The target is a PIN domain-containing protein from Moraxella.

Target sequence: MNKSCFFDSNILIYAMSDDYPKNQIAQELLNTHHVVISTQVINEFCNVMIKKRYVDFDKLTYIISAFANDYDILTVDTKLAIHALNIKAKYHYSYWDSLMIACALQSNTPILYSEDMHHNHIIENKLTIINPFYKENP

Starting nanobody, numbered sequentially along the chain: QVQLVEYGGGSVQAGGYLRLSCVASGSTFSFLTMGWYRQAPGKERELVASINILGFTNYADSVKGRFTISRDNAKNTVYLQMNSLKPEDTAVYYCAARELLDLDYDYWGQGTQVTVSS

Predicted starting complex, target first:
Amino acid sequence: MNKSCFFDSNILIYAMSDDYPKNQIAQELLNTHHVVISTQVINEFCNVMIKKRYVDFDKLTYIISAFANDYDILTVDTKLAIHALNIKAKYHYSYWDSLMIACALQSNTPILYSEDMHHNHIIENKLTIINPFYKENP
Amino acid sequence: QVQLVEYGGGSVQAGGYLRLSCVASGSTFSFLTMGWYRQAPGKERELVASINILGFTNYADSVKGRFTISRDNAKNTVYLQMNSLKPEDTAVYYCAARELLDLDYDYWGQGTQVTVSS
């Protein structure tokens, strides 16, 4: 049974990239879990793909449609934005990272996979932030 | 359903070059991840190179800097340019394709032999 996990936009970006070995790690994670993301993740993905010199919009549309068909997507609304402000005040992440955390909490996923936040940080005794690329001291 | 046919295999001396091509049937080629695999006698099939829907590539360490994968969506064709060939590159080379979110390759060509003599 695949575990439901929340994924930061960078995991999807790595999965579509040539950045070895992070691309393979990301691909494996996305294929071995029930994937939950938010509309924030979709927007960040699109922005990065457009900025990084890929402008084939029919392919980008196809990719976003595939995400929508296969993944659970949480829509960011005003309640989540307010919750993000509370998370920011308590845990001192950036607003955008706090919104990602608020969405992961709302989705009732036990894990948020993210490269950019504190590895193993436990939020509200409900959510563990995991950097899947984290390497312990060599 | 996608059918794949490889071309361009043959025999070459070490240090030489070959260009493989793989022609796909079907209107969905541009939305598939394409890959080249190889299998040497007595060894397991291994990924050589892949190229996804966005044109991002991945290479086995053993071929980096020597092999280049590319695609031409107008011709439904994927290429493998193989330079600085070594005897250890001798294998049957297979073209393969998979859907965007799949890990596994579902469509396979018949394979083409590449032989590199010392």

All structures and outcomes here are computed predictions, not measurements, and real binding may differ.

## Mutant 1

Problem: The binder's Phe56 rests on target Ser17 and Asp18, Asn58 grazes target Tyr20 and Asn23, and Leu101 sits against target Ala66, Phe67, Asp70 and Tyr71. What does F56H+N58S+L101R do?

Solution: It is disfavored by the calculation, and the starting design remains the current lead. No reliable binding arrangement emerges. Arginine's charge may suit the largely hydrophobic patch poorly, though no mutation is isolated.

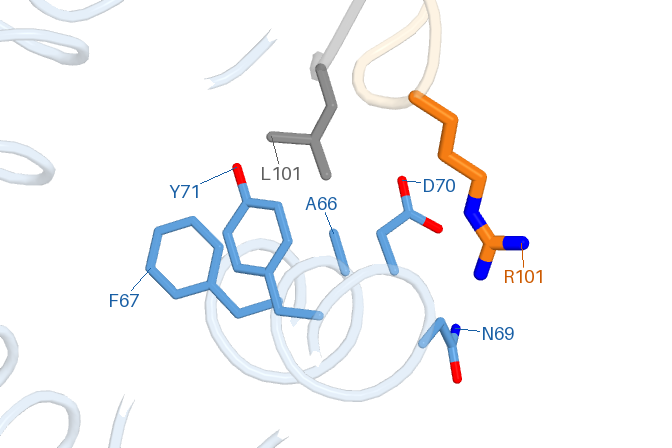
L101R overlaid on the earlier pose near Ala66, Phe67, Asp70 and Tyr71, with the old side chain gray, the new one orange and target residues blue. Each close-up shows one of several predicted models, with close polar atoms joined by dashes; the discussion ignores those that don't recur across predictions.

## Mutant 2

Problem: Binder Ile53 leans on target Lys59, which Ser30 just reaches, while Asp102 skims target Asn31. How does S30T+I53Q+D102L fare?

Solution: A weaker binder is expected. Its placement is uncertain, perhaps because polar glutamine replaces a hydrocarbon contact.

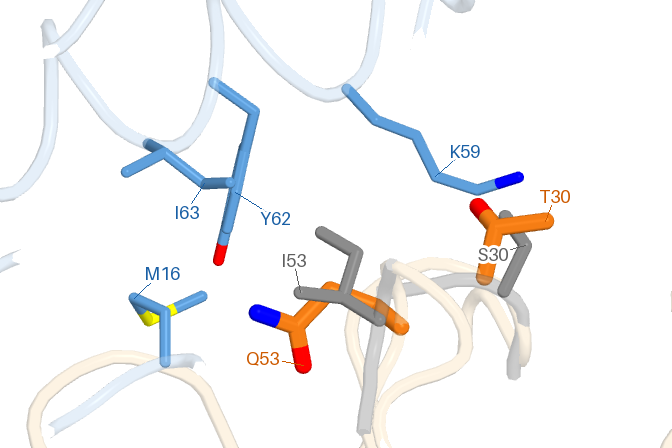
I53Q+S30T overlaid on the earlier pose, near target Lys59 and Ile63.

## Mutant 3

Problem: Binder Leu103 lies against target Gln27 and Asn31. Does L103I matter?

Solution: It is predicted to be tolerated, with little change, and is not kept. Isoleucine retains only Asn31, suggesting that this Gln27 contact is dispensable.

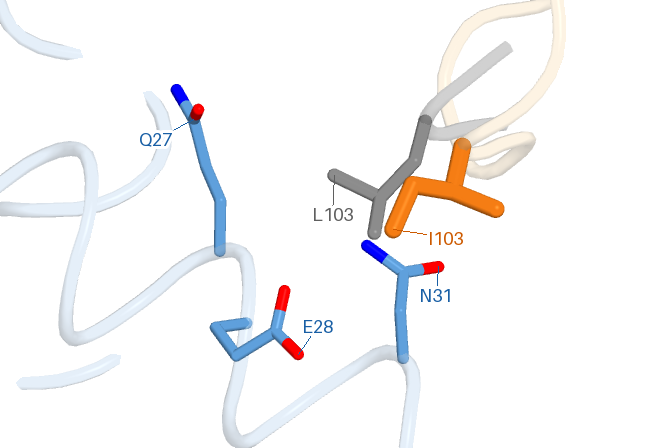
L103I beside target Gln27, Glu28 and Asn31.

## Mutant 4

Problem: What happens when I53L reshapes the binder side chain resting on target Lys59?

Solution: The calculation favors it, and it becomes the current lead. Leu53 keeps Lys59 and also reaches target Ile63. Branching farther from the backbone probably improves the hydrophobic fit.

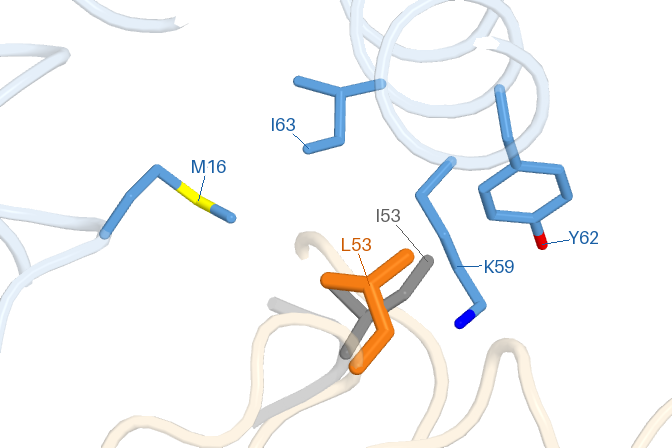
I53L beside target Lys59 and Ile63.

## Mutant 5

Problem: Binder Leu53 touches target Lys59 and Ile63, and Leu101 covers the patch around target Phe67. What follows from L53I+L101N?

Solution: The pair is predicted to be very damaging, leaving no dependable complex. Besides undoing the previous gain, it probably loses nonpolar packing through the polar asparagine.

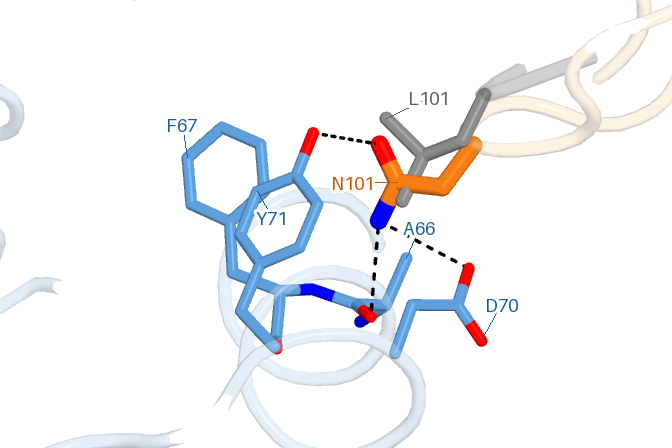
L101N beside target Phe67 and Tyr71.

## Mutant 6

Problem: Binder Phe56 now meets target Ser17, Asp18 and Tyr54, while Leu101 faces target Phe67 and Tyr71. How does F56W+L101Y compare?

Solution: It is strongly disfavored by the calculation, which cannot place it reliably. Both replacements are larger, so either may crowd its site.

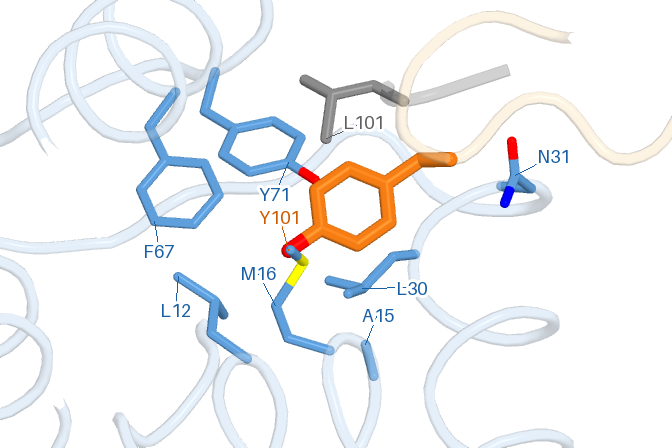
L101Y among target Met16, Leu30, Phe67 and Tyr71.

## Mutant 7

Problem: L53I+L101F+L103S replaces binder leucines touching, respectively, target Lys59 and Ile63, the Phe67 patch, and Asn31. What is the effect?

Solution: This mutant is expected to be a much weaker binder. Its docking is unresolved, and disturbed packing at any of these sites could contribute.

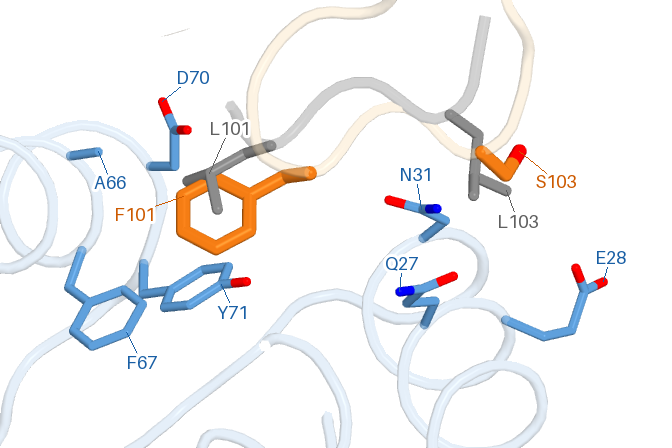
L101F+L103S near target Asn31, Phe67 and Tyr71.

## Mutant 8

Problem: Binder Leu101 contacts target Ala66, Phe67, Asp70 and Tyr71. What does L101P do alone?

Solution: The calculation disfavors it heavily and finds no convincing complex. Proline has less reach and constrains the backbone, so it probably sacrifices packing, the shape of CDR3, or both.

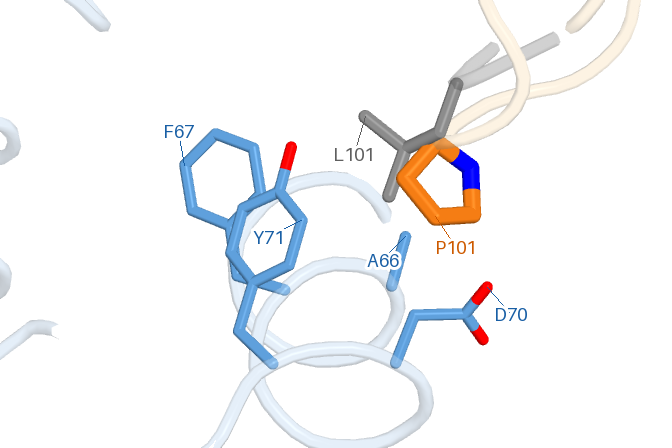
L101P beside target Ala66, Phe67, Asp70 and Tyr71.

## Mutant 9

Problem: In the current lead, Leu103 rests on target Asn31. How is L103D received?

Solution: It is predicted to be damaging. Aspartate still touches Asn31, so the contacts do not explain the loss; partly shielding a charge from water is one possible cost.

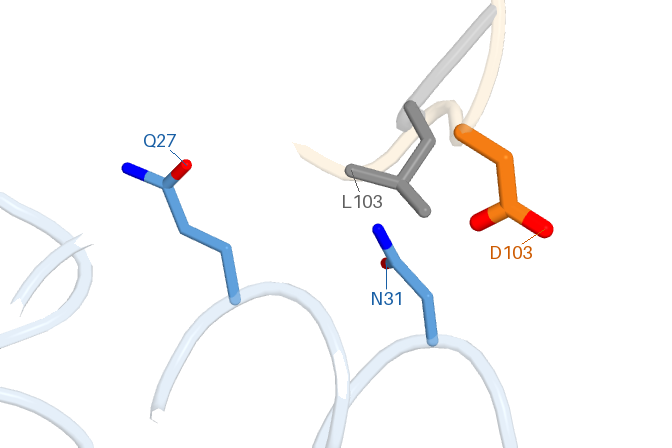
L103D beside target Gln27 and Asn31.

## Mutant 10

Problem: Binder Phe31 lies on target Lys59 and Tyr62, and Leu100 on target Met16, Tyr62 and Ile63. What comes of F31Y+L100I?

Solution: A stronger binder is expected, and both mutations join I53L in the current lead. Tyr31 keeps the same partners, Ile100 trades Met16 for target Ala66, and binder Leu103 picks up target Glu28. CDR3 may sit better along the helix, but either mutation could be responsible.

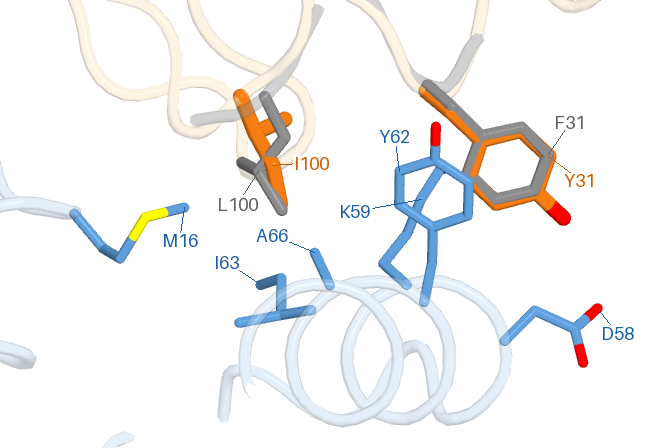
F31Y+L100I near target Lys59, Tyr62, Ile63 and Ala66.

## Mutant 11

Problem: Binder Phe56 contacts target Ser17, Asp18 and Tyr54, and Leu103 contacts target Gln27, Glu28 and Asn31. What about F56R+L103R?

Solution: Severe damage is predicted, with no trustworthy placement. Although each site offers an acidic neighbor, the long, charged arginines may be hard to accommodate.

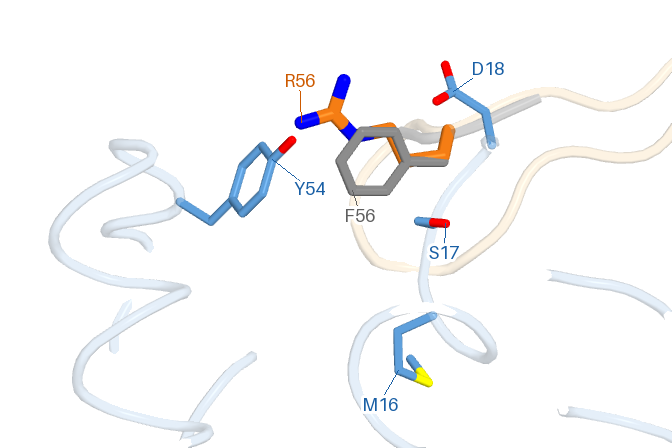
F56R overlaid on the earlier pose, near target Ser17, Asp18 and Tyr54.

## Mutant 12

Problem: Binder Ser30 only brushes target Lys59. Does S30Q make a difference?

Solution: The calculation is essentially indifferent, so Ser30 stays. Glutamine makes fuller contact with Lys59, but pairing two flexible side chains probably gains little.

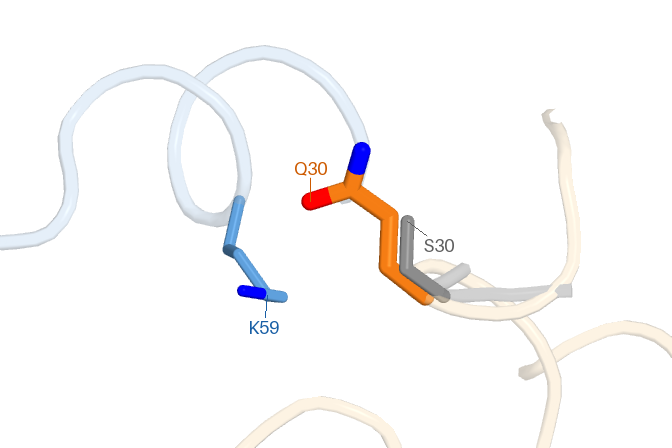
S30Q beside target Lys59.

## Mutant 13

Problem: Binder Phe56 covers target Ser17, Asp18 and Tyr54, Asn58 hydrogen-bonds to target Asn23, and Leu103 meets target Gln27, Glu28 and Asn31. How does F56S+N58Q+L103A fare?

Solution: It is predicted to be advantageous, and all three mutations enter the current lead. Ser56 keeps Ser17 and Asp18 and hydrogen-bonds to the backbone of target Met16, while Gln58 bonds to Gln27 instead of Asn23. Ala103 touches only Asn31, and binder Leu101 loses a backbone hydrogen bond to that residue. The new bonds may outweigh the losses, though individual contributions are unknown.

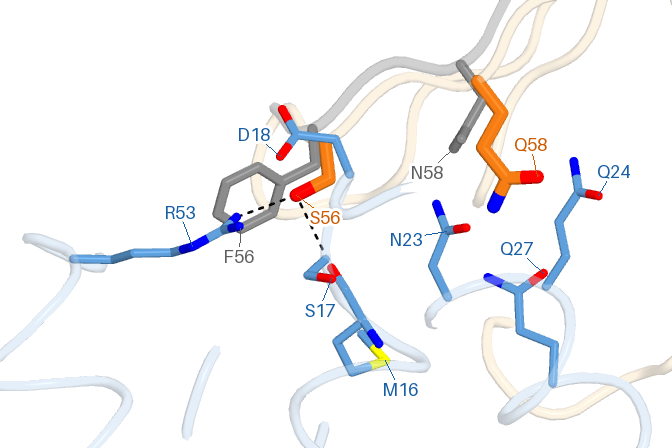
F56S+N58Q near target Met16, Ser17, Asp18, Asn23 and Gln27.

## Mutant 14

Problem: Binder Leu101 occupies the target's Phe67 patch, and Ala103 touches target Asn31. What does L101F+A103N bring?

Solution: Much weaker binding is expected. Asn103 gains a hydrogen bond to Asn31, but Phe101 loses target Tyr71. Binder Ile100 exchanges target Ala66 for Met16, and Leu53 adds target Tyr62. The rigid ring may shift the packing at a cost the new bond cannot repay, though asparagine could also contribute.

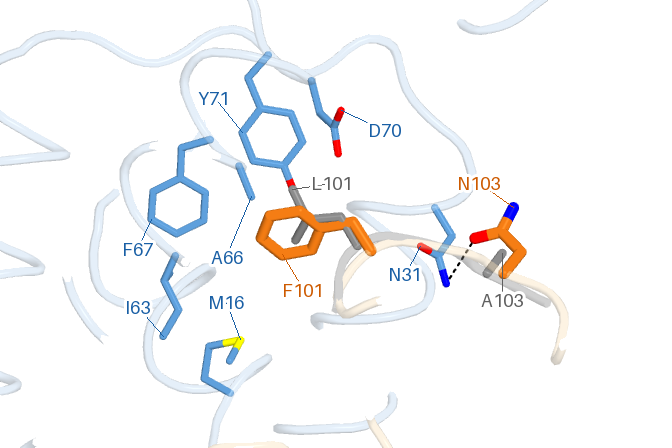
L101F+A103N near target Asn31, Ala66, Phe67 and Tyr71.

## Mutant 15

Problem: Binder Leu54 nestles against target Met16, Val55 and Ile63, with Ser30 near target Lys59 and Ala103 on target Asn31. What results from S30W+L54W+A103N?

Solution: The combination is sharply disfavored by the calculation, and its binding geometry is unclear. Tryptophan may overfill the site at position 54, but the other mutations cannot be cleared.

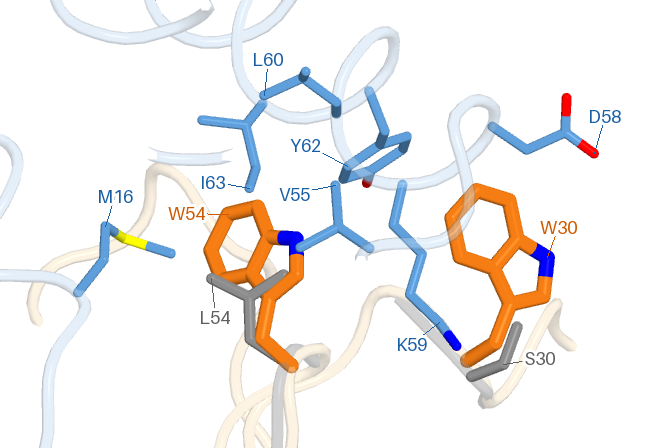
L54W+S30W overlaid on the earlier pose, near target Met16, Val55, Lys59 and Ile63.

## Mutant 16

Problem: Binder Ser30 grazes target Lys59, and Ile100 presses on target Tyr62, Ile63 and Ala66. How does S30A+I100T compare?

Solution: It is predicted to be highly damaging, with no credible docking. Since position 30 tolerates glutamine, the likelier cause is threonine, which shrinks a hydrophobic side chain and adds a hydroxyl.

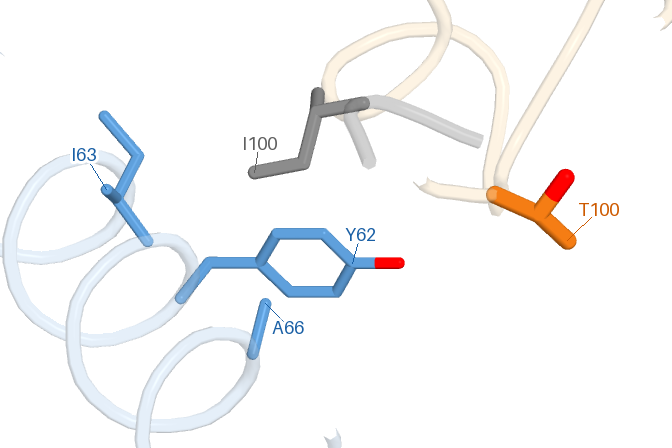
I100T overlaid on the earlier pose, near target Tyr62, Ile63 and Ala66.

## Mutant 17

Problem: Binder Leu53 fits against target Lys59 and Ile63. What does L53F do?

Solution: A far weaker binder is expected, and the current lead stands. The mutant cannot be placed with confidence, possibly because the ring is too bulky here.

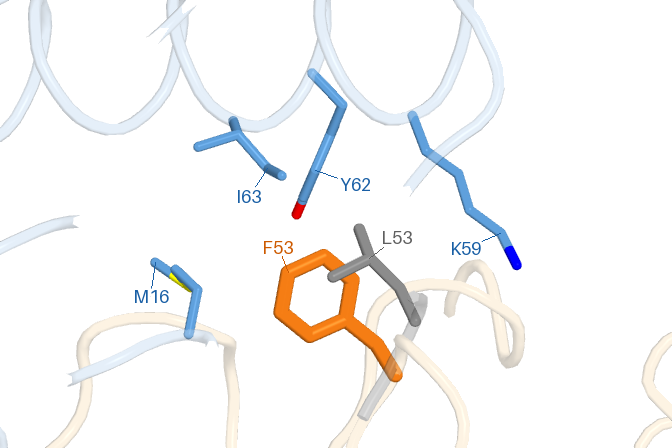
L53F beside target Lys59, Tyr62 and Ile63.

## What the target wants

The best design overall is mutant 13, carrying F31Y+I53L+F56S+N58Q+L100I+L103A. The calculation strongly favors it over the start, with moderate confidence in its interface.

Final sequence: QVQLVEYGGGSVQAGGYLRLSCVASGSTFSYLTMGWYRQAPGKERELVASINLLGSTQYADSVKGRFTISRDNAKNTVYLQMNSLKPEDTAVYYCAAREILDADYDYWGQGTQVTVSS

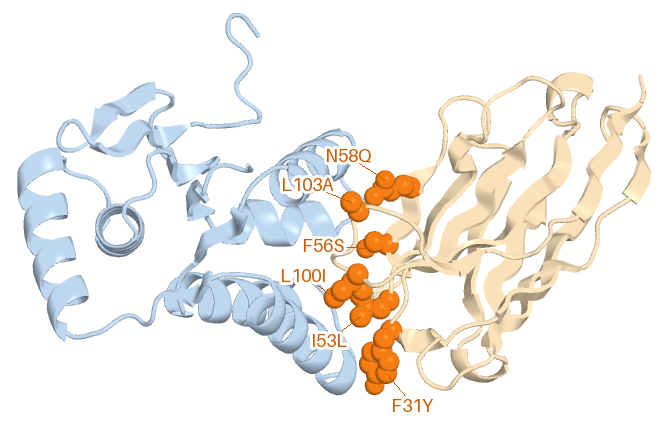
The final complex, with the target pale blue, the binder pale orange and side chains that differ from the start as orange spheres.

The predictions favor medium-sized aliphatic side chains along the target surface from Lys59 to Tyr71 and beside Met16, supplied by binder Leu53, Leu54, Ile100 and Leu101. Shape matters: leucine outperforms both isoleucine and phenylalanine at 53. Every mutant replacing Leu101 is disfavored, although only proline is tested alone.

Around this core, the favored design sets aromatic Tyr31 against target Lys59 and Tyr62 and uses polar side chains for hydrogen bonds. Binder Asn52 and Ser56 bond to the target's Met16 backbone, Gln58 to target Gln27, and Glu99 to target Tyr62. Binder position 30 accepts serine or glutamine, and 103 accommodates leucine, isoleucine or alanine.

The predictions argue directly against phenylalanine at 53, proline at 101 and aspartate at 103. Less certainly, because the evidence comes from combined mutations, they favor avoiding polar residues at 100 and 101, aromatic rings at 101, tryptophan at 54 or 56, and arginine at 56 or 103.